A tryptophan sat in a loop of the target, beside a phenylalanine and a leucine, offering a binder a greasy patch amid many charged side chains. The target was a helix-turn-helix domain protein from Gordonia, possibly just one domain of it, and the binder was a 94-residue minibinder. Every structure here was computed, and every effect on binding was a judgment from a modelled interface, never a measurement.

Target sequence: MTPDQTVKLINLLTTKRNEQNLSVNEVARRAGVDTGTVWRIEQGMIAKPRVESLIAIAKVLGIKPMELFTTVGWLTADDLPDIDTYLHTKYADLPKPVVENAQRYIDSLRTPPAQHSRGCHHAGTIADPCPQRTNHCPQCPCAPQEY

Starting binder: SNKRVDRAIDYLGKKYGVDVSELKEALIEVSEDGSDDFDDEEFQKKVKKVISKAIELAKADKKLVIYILLLYSEENDKVAYVFYEFIQYLRSNQ

Backbone model:
């Protein structure tokens, strides 16, 4: 672990422990880890804490693996899923059309709204809404031309 | 929640065009292990099996493997152990 990663680990563990008003001794007792070990980890005196100890401490403090790894810097933003992957996995228990609708809604918030917020061009003005049954305007992004 | 994770893993396999069945089966064995502690010899054999499959699959797509392990680790402490070990392996072998 680099010194920077060690500081980030210390800060995460200490912050979470203090937020819950737990002593080092109480965390150690609940985790089944030696109190001296918990204390040395929080003081940055252990460069490579045992995995078993980290899992036990993190569980007591309510720290999930994603929070631990990203906070310490073991995972980066490039390791995180894109939004469509996130939606289809996080909500995989929902019907696919529901998830796909949510994805389209989120995509519309990220995409500049000019293409759809002002309606369809072929109605005479850019601001006019797209007539539902017109398919003769290939420049209209709302036209169902992908059959 | 097991159905959600199972469907999520199938989605990921299709999305990335990679056969994840062996990793998924190894993860299920770990997740269903009845051991009371992580030092159990039979549990450690299952952990090594998952790590071996994860390393092999990570040659093709490391992000896929990380996300599969992440999904399972949020539902099961034994998989969380495997995920921590895999991350330590990656950091030691960079």
């Amino acid at each position: 672990m680099t010194p920077d990663q060690t500081v980030k680990l210390i800060n995460l563990l200490t912050t979470k422990r203090n937020e819950q008003n737990l002593s080092v001794n109480e965390v150690a007792r609940r985790a089944g880890v030696d109190t001296g070990t918990v204390w040395r980890i929080e003081q940055g005196m252990i460069a490579k804490p045992r995995v078993e100890s980290l899992i036990a401490i993190a569980k007591v403090l309510g720290i999930k693996p994603m929070e631990l790894f990203t906070t310490v810097g073991w995972l980066t933003a490039d390791d995180l899923p894109d939004i469509d992957t996130y939606l289809h996995t996080k909500y995989a228990d929902l019907p696919k059309p529901v998830v796909e609708n949510a994805q389209r809604y989120i995509d519309s918030l990220r995409t500049p709204p000019a293409q759809h917020s002002r309606g369809c061009h072929h109605a005479g003005t850019i601001a006019d809404p797209c007539p539902q049954r017109t398919n003769h305007c290939p420049q209209c992004p709302c036209a169902p031309q992908e059959y | 929640s097991n159905k959600r994770v199972d469907r999520a893993i199938d989605y990921l396999g299709k999305k990335y065009g990679v056969d994840v069945s062996e990793l998924k089966e190894a993860l299920i064995e770990v997740s269903e292990d009845g051991s009371d502690d992580f030092d159990d010899e039979e549990f450690q054999k299952k952990v090594k099996k998952v790590i071996s499959k994860a390393i092999e699959l990570a040659k093709a797509d490391k992000k896929l493997v990380i996300y599969i392990l992440l999904l399972y680790s949020e539902e099961n402490d034994k998989v969380a152990y495997v995920f921590y070990e895999f991350i330590q392996y990656l950091r030691s072998n960079q």

That tryptophan was Trp74, and its neighbours were Phe69 and Leu75. In the starting model, the binder's fifth helix covered them and reached across to the target's Val51 and Ile55. Its fourth helix ran past the target's Met66, Asp79 and Pro81, while its first gathered around the target's Thr89. Each variant was built on the best design so far, initially this one, and compared with it.

The first variant, E74D with E85K, was expected to leave binding as it was. The binder's Glu74 had only grazed the target's Met66 and Lys90, and the shorter aspartate grazed Lys64 instead. Swapping the binder's Glu85 for lysine removed a negative charge near the target's Glu52, but also gave up packing against Val51. Those effects may have cancelled, and neither mutation was kept.

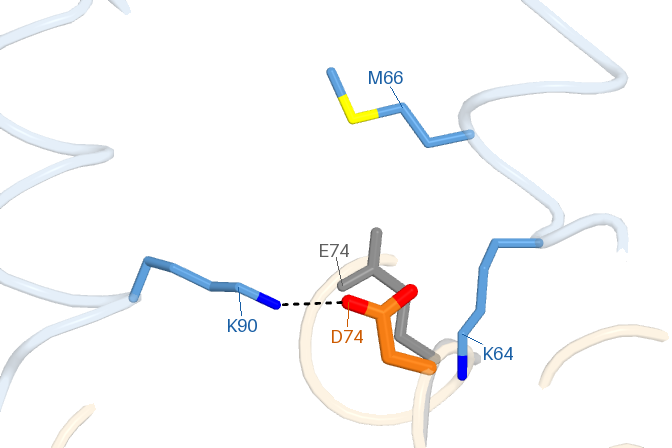
E74D near the target's Lys64, Met66 and Lys90, with the old side chain gray, the new one orange and target residues blue. Here and below, any dashes link polar atoms that lie close in one sampled model; the text goes by what most predictions agree on, which may be fewer bonds.

The predicted effect of A8P was that binding got neither stronger nor weaker. Proline usually strains a helix, yet here in the first helix it rested against the target's Thr89 just as alanine had. Contacts elsewhere came and went, and alanine stayed.

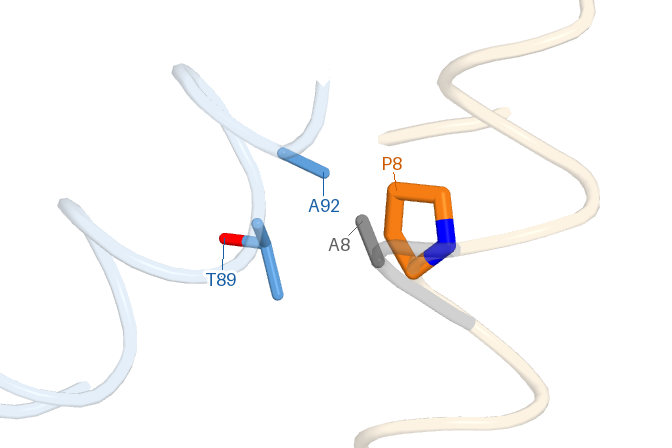
A8P with the target's Thr89 and Ala92.

For L71M with S73R, the predicted outcome was a large loss of engagement. In the fourth helix, Leu71 had leaned on the target's Thr89, and Ser73 had skimmed its Pro65. The variant could not be placed on the target with any confidence, so there were no new contacts to read. A long, charged arginine may have been hard to fit near Pro65, but the blame could not be assigned to either mutation. Both were discarded.

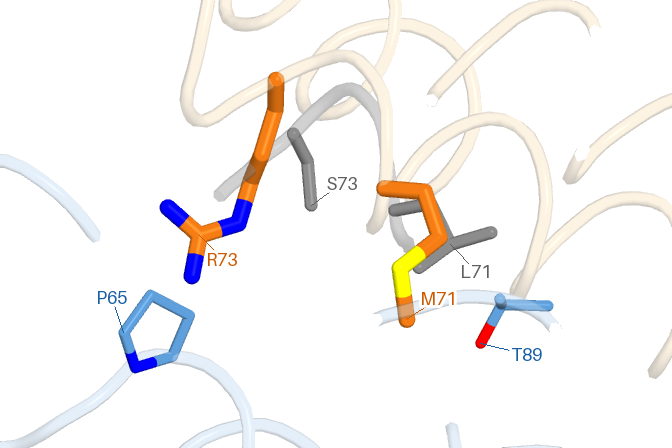
L71M and S73R with the target's Pro65 and Thr89.

Set against the best design so far, E75V came out ahead in predicted binding, and it was carried forward. Neither glutamate nor valine at this fourth-helix position made a lasting contact with the target. Nearby, the binder's Ser73 settled against the target's Pro65, and its Phe83 traded Pro65 for Leu75. Any benefit was presumably indirect, since the position's own contacts did not explain it.

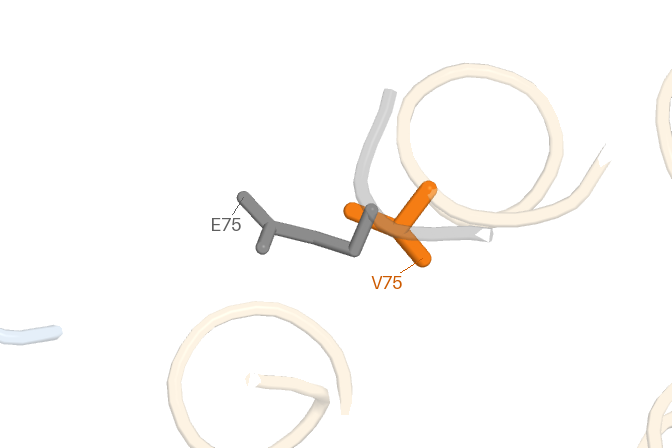
E75V, with no target residue close enough to be drawn.

With I87L applied to the binder, predicted binding went up, and this became the best design so far. In the fifth helix, Ile87 had been touching the target's Trp74 and Leu75. Leucine held both and reached Phe69 too, as did the binder's Tyr84. The two side chains are the same size, but leucine branches farther from the backbone, a shape that probably fitted this hydrophobic patch better.

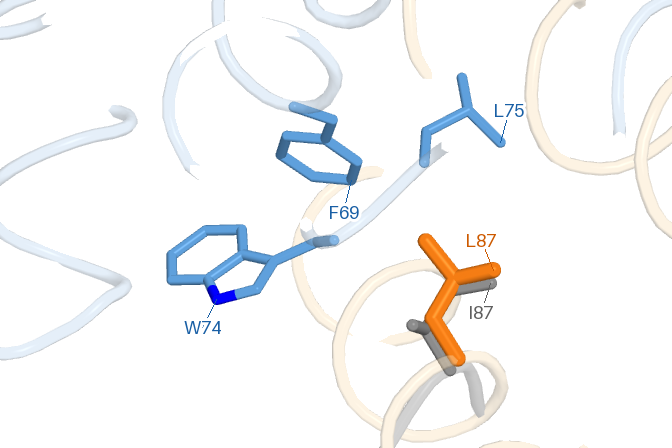
I87L with the target's Phe69, Trp74 and Leu75.

R7N was expected to make no real difference to binding. Arg7, in the first helix, had only brushed the target's Ala92 and Asp93, and asparagine still brushed Ala92. There was apparently little to lose, and the variant was not adopted.

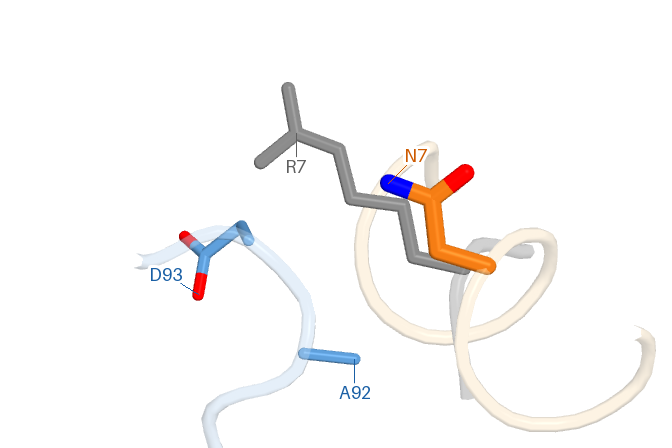
R7N with the target's Ala92 and Asp93.

The predicted effect of R4K with Q88W was weaker binding. Lysine at the binder's position 4 preserved arginine's hydrogen bond to the backbone of the target's Lys90, but packed against Lys90 in place of Asp93. In the fifth helix, Gln88 had lightly touched the target's Trp74, whereas the bulky new tryptophan lay against its Lys48, away from the hydrophobic patch. Either mutation could have been responsible, and both were dropped.

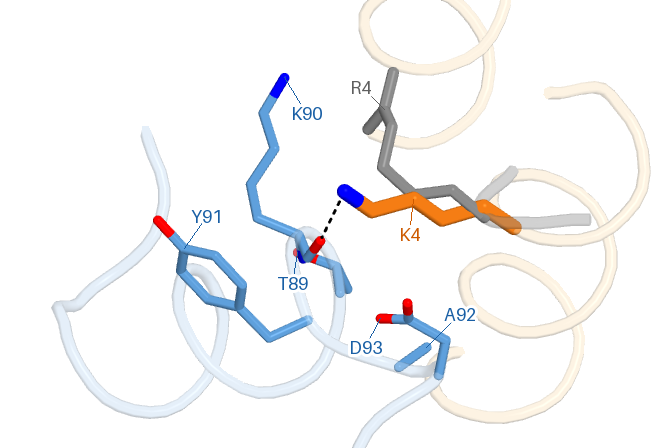
R4K with the target's Thr89, Lys90, Tyr91, Ala92 and Asp93.

The predicted outcome of E74V was a loss of engagement. By now the binder's Glu74 formed a salt bridge with the target's Lys90. Valine could not make that bond and merely grazed Pro65, while the binder's Arg4 also lost its hold on Lys90 and Asp93. Since aspartate had been tolerated in the earlier pair, a negative charge seemed to suit this spot near the target's lysines. Glutamate stayed.

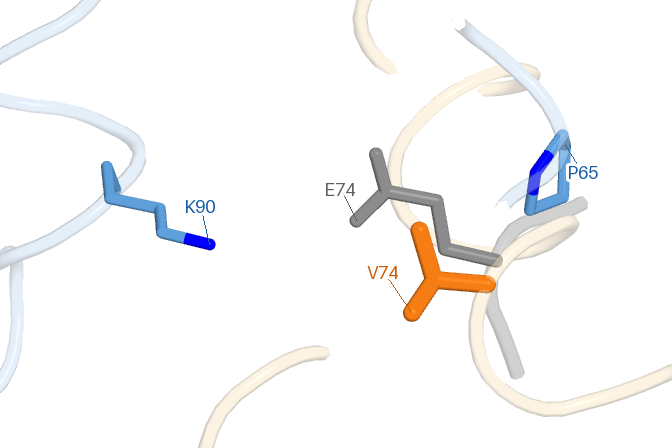
E74V with the target's Pro65 and Lys90.

R4N with Y67F came out level with the best design so far in predicted binding. The short Asn4 lost the hydrogen bond to the backbone of the target's Lys90. In the fourth helix, Phe67 lacked the hydroxyl that had bonded to the target's Thr89, but its ring still lay against Pro81, Thr85, Tyr86 and Thr89. Neither bond looked essential, though a new one from the binder's Tyr16 to the target's Thr85 may have compensated. The pair was set aside.

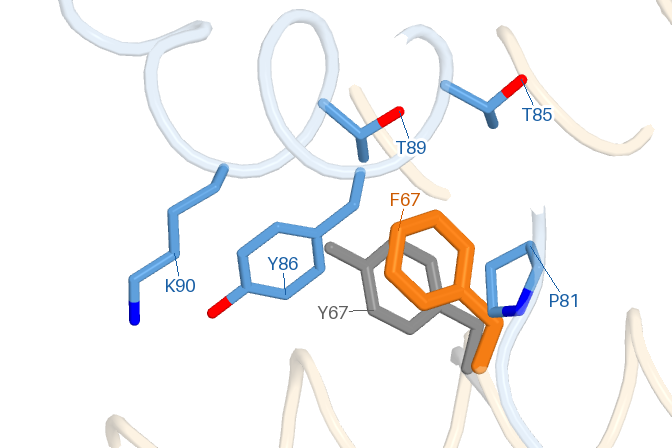
Y67F with the target's Pro81, Thr85, Tyr86, Thr89 and Lys90.

When L71H was applied, predicted binding stayed flat. The more polar histidine gave up leucine's contact with the target's Thr89, and the binder's Leu12 lost touch with that threonine too. Packing there seemed to contribute little, but with nothing gained, leucine remained.

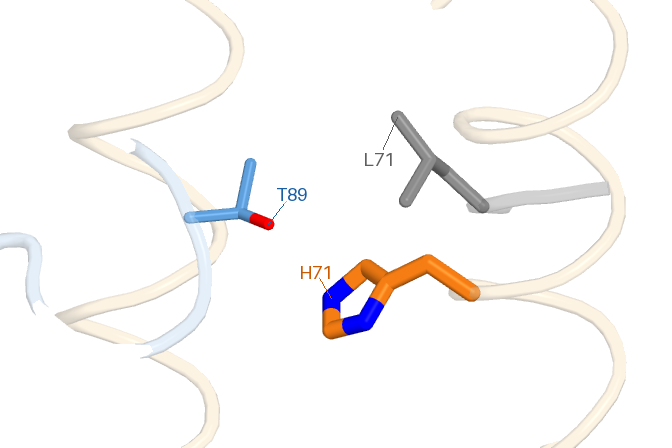
L71H with the target's Thr89.

D77G was expected to leave binding about where it stood. Asp77, in the fifth helix, had packed against the target's Ile55 and formed a salt bridge with Lys59. Glycine, having no side chain, lost the bridge and scarcely reached Ile55. This suggested that the charge pair was worth little, as is often true where water competes for the charges. The mutation was not kept.

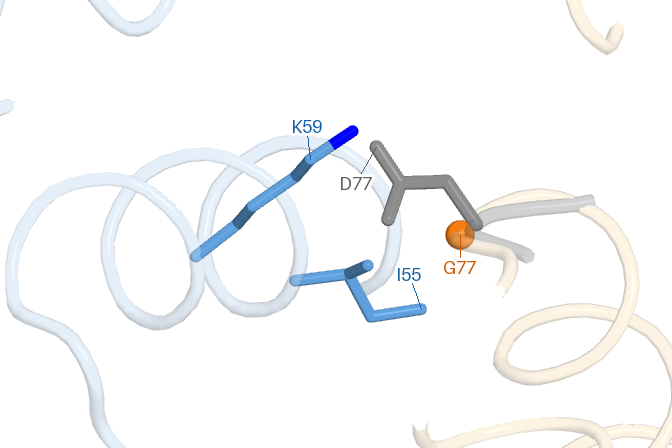
D77G with the target's Ile55 and Lys59.

The computed effect of R7N with F83L was stronger binding, and both mutations were carried forward. Asn7 made no steady contact with the target. In the fifth helix, Phe83 had touched the target's Phe69 and Leu75, while the smaller leucine touched only Phe69. Because R7N alone had made no difference to the same design, F83L was the likelier source of the gain. Leucine may have sat more comfortably in the patch, although the contacts did not show why.

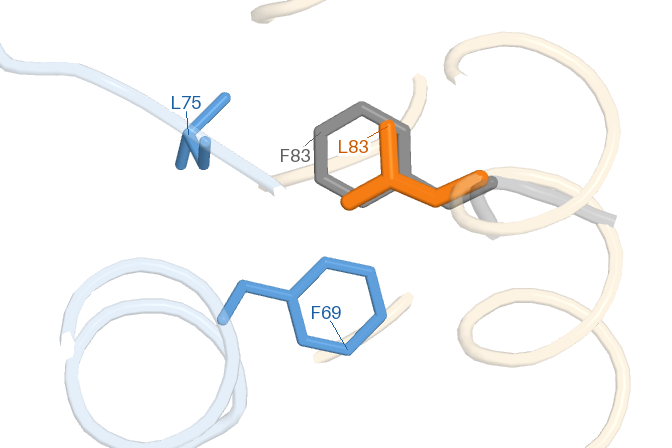
F83L with the target's Phe69 and Leu75.

For F38Y with D77N, the predicted outcome was improved engagement, making this the best design so far. Tyr38, in a binder loop, lay against the target's Glu52 as phenylalanine had. The neutral Asn77 gave up the salt bridge with the target's Lys59 but packed against both Lys59 and Ile55.

The binder also shifted on the target. Its first helix lost contacts with His88 and Thr89, while its Lys15 met the target's Tyr91, its Tyr16 met Tyr86, and its Asp61 formed a hydrogen bond with Tyr86. The new placement may have helped, but neither mutation could be credited alone.

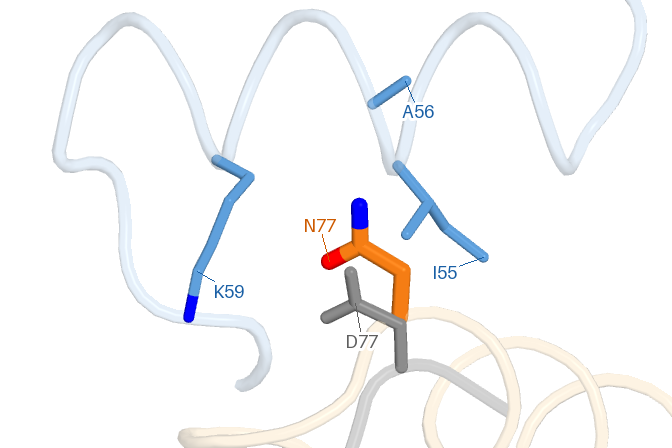
D77N with the target's Ile55, Ala56 and Lys59.

Y67F, now on its own, matched the best design so far in predicted binding. The binder's Tyr67 had come to rest against the target's Ile106 and Arg110. With phenylalanine the binder moved again, returning the ring to Pro81, Thr85, Tyr86 and Thr89 and losing the new contacts from Lys15, Tyr16 and Asp61. The two arrangements appeared about equally good, and tyrosine stayed.

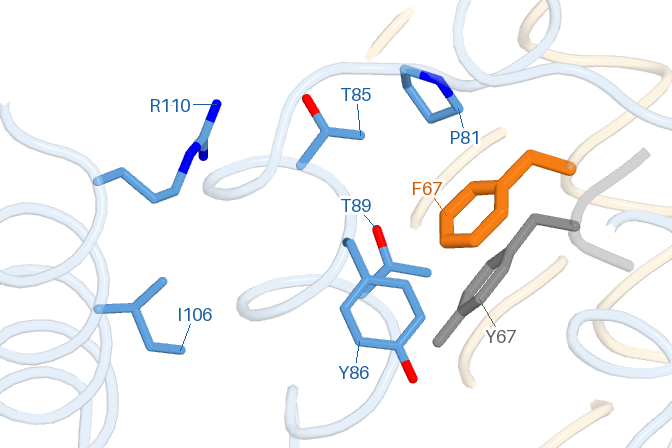
Y67F with the target's Pro81, Thr85, Tyr86, Thr89, Ile106 and Arg110.

With K62R applied, predicted binding held steady. Both side chains are positive, and neither made regular contact with the target from this fourth-helix position. The binder shifted, letting go of the target's Tyr91 and Arg110 at no evident cost. Lysine was retained.

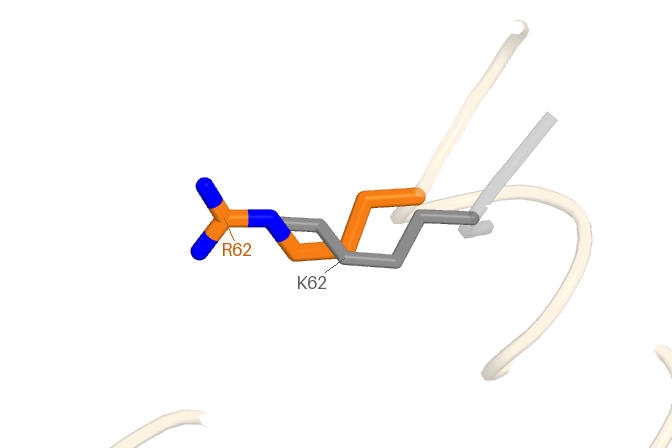
K62R, with no target residue near enough to be drawn.

L64D was expected to leave binding unchanged. Leu64, in the fourth helix, had only skimmed the target's Tyr86, whereas aspartate packed against Thr85 and hydrogen-bonded to it. But the binder moved, exchanging contacts with the target's Tyr86 and Tyr91 for others with Thr89 and Ala92. It looked like an even trade, and leucine stayed.

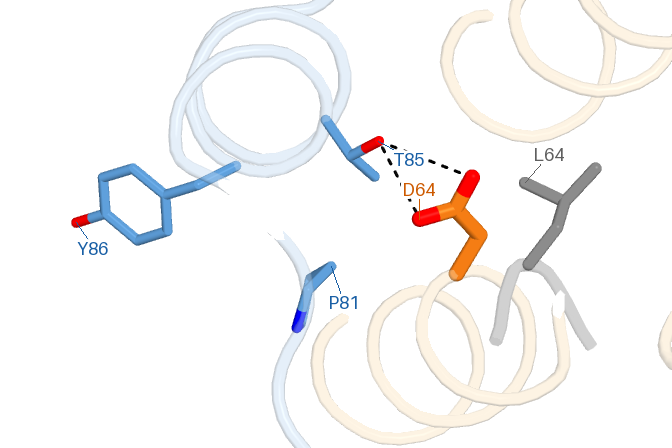
L64D with the target's Pro81, Thr85 and Tyr86.

The predicted effect of K14E was neither stronger nor weaker binding. It reversed a charge in the first helix, but neither side chain had a steady partner on the target. The binder shifted once more, losing contacts with the target's Tyr91 and Arg110 and the hydrogen bond to Tyr86. The mutation was not adopted.

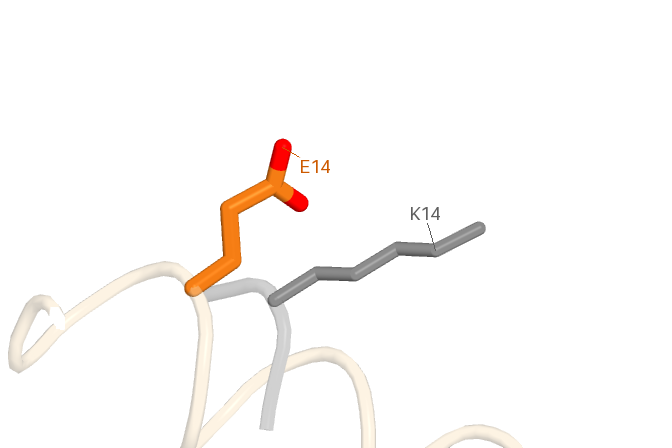
K14E, with no target residue within range to be drawn.

The best design overall thus carried R7N, F38Y, E75V, D77N, F83L and I87L. It was predicted to bind far better than the starting binder, and its interface was modelled with confidence.

Final binder: SNKRVDNAIDYLGKKYGVDVSELKEALIEVSEDGSDDYDDEEFQKKVKKVISKAIELAKADKKLVIYILLLYSEVNNKVAYVLYEFLQYLRSNQ

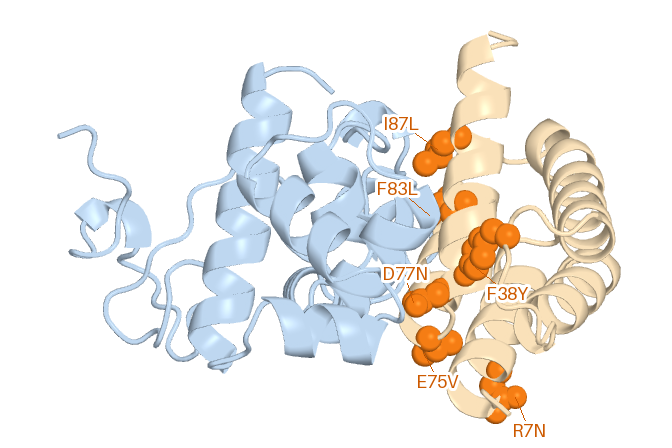
The whole final complex, with the target pale blue, the binder pale orange and side chains that differ from the start shown as orange spheres.

Above all, the predictions favored well-fitted hydrophobic side chains over the target's Phe69, Trp74 and Leu75. Leucine suited binder position 87 and probably 83, so shape seemed to count for more than bulk. The binder's Tyr81 and Tyr84 extended that surface to the target's Val51, and its Leu70 covered Pro65, Met66 and Leu75, though none of these binder positions was varied.

Around that core, the predictions favored an acidic residue at binder position 74, which in the final model paired with the target's Lys64. Position 77 needed no charge, and either tyrosine or phenylalanine served at 67. The best design also had valine at 75, for unclear reasons, and Tyr38 together with Asn77. Contacts with the target's Thr89, Tyr91 and Arg110 came and went with little predicted consequence, making them poor anchors to design around. The changes to avoid, on these predictions, were valine at 74, Lys4 combined with Trp88 and, most of all, Met71 combined with Arg73.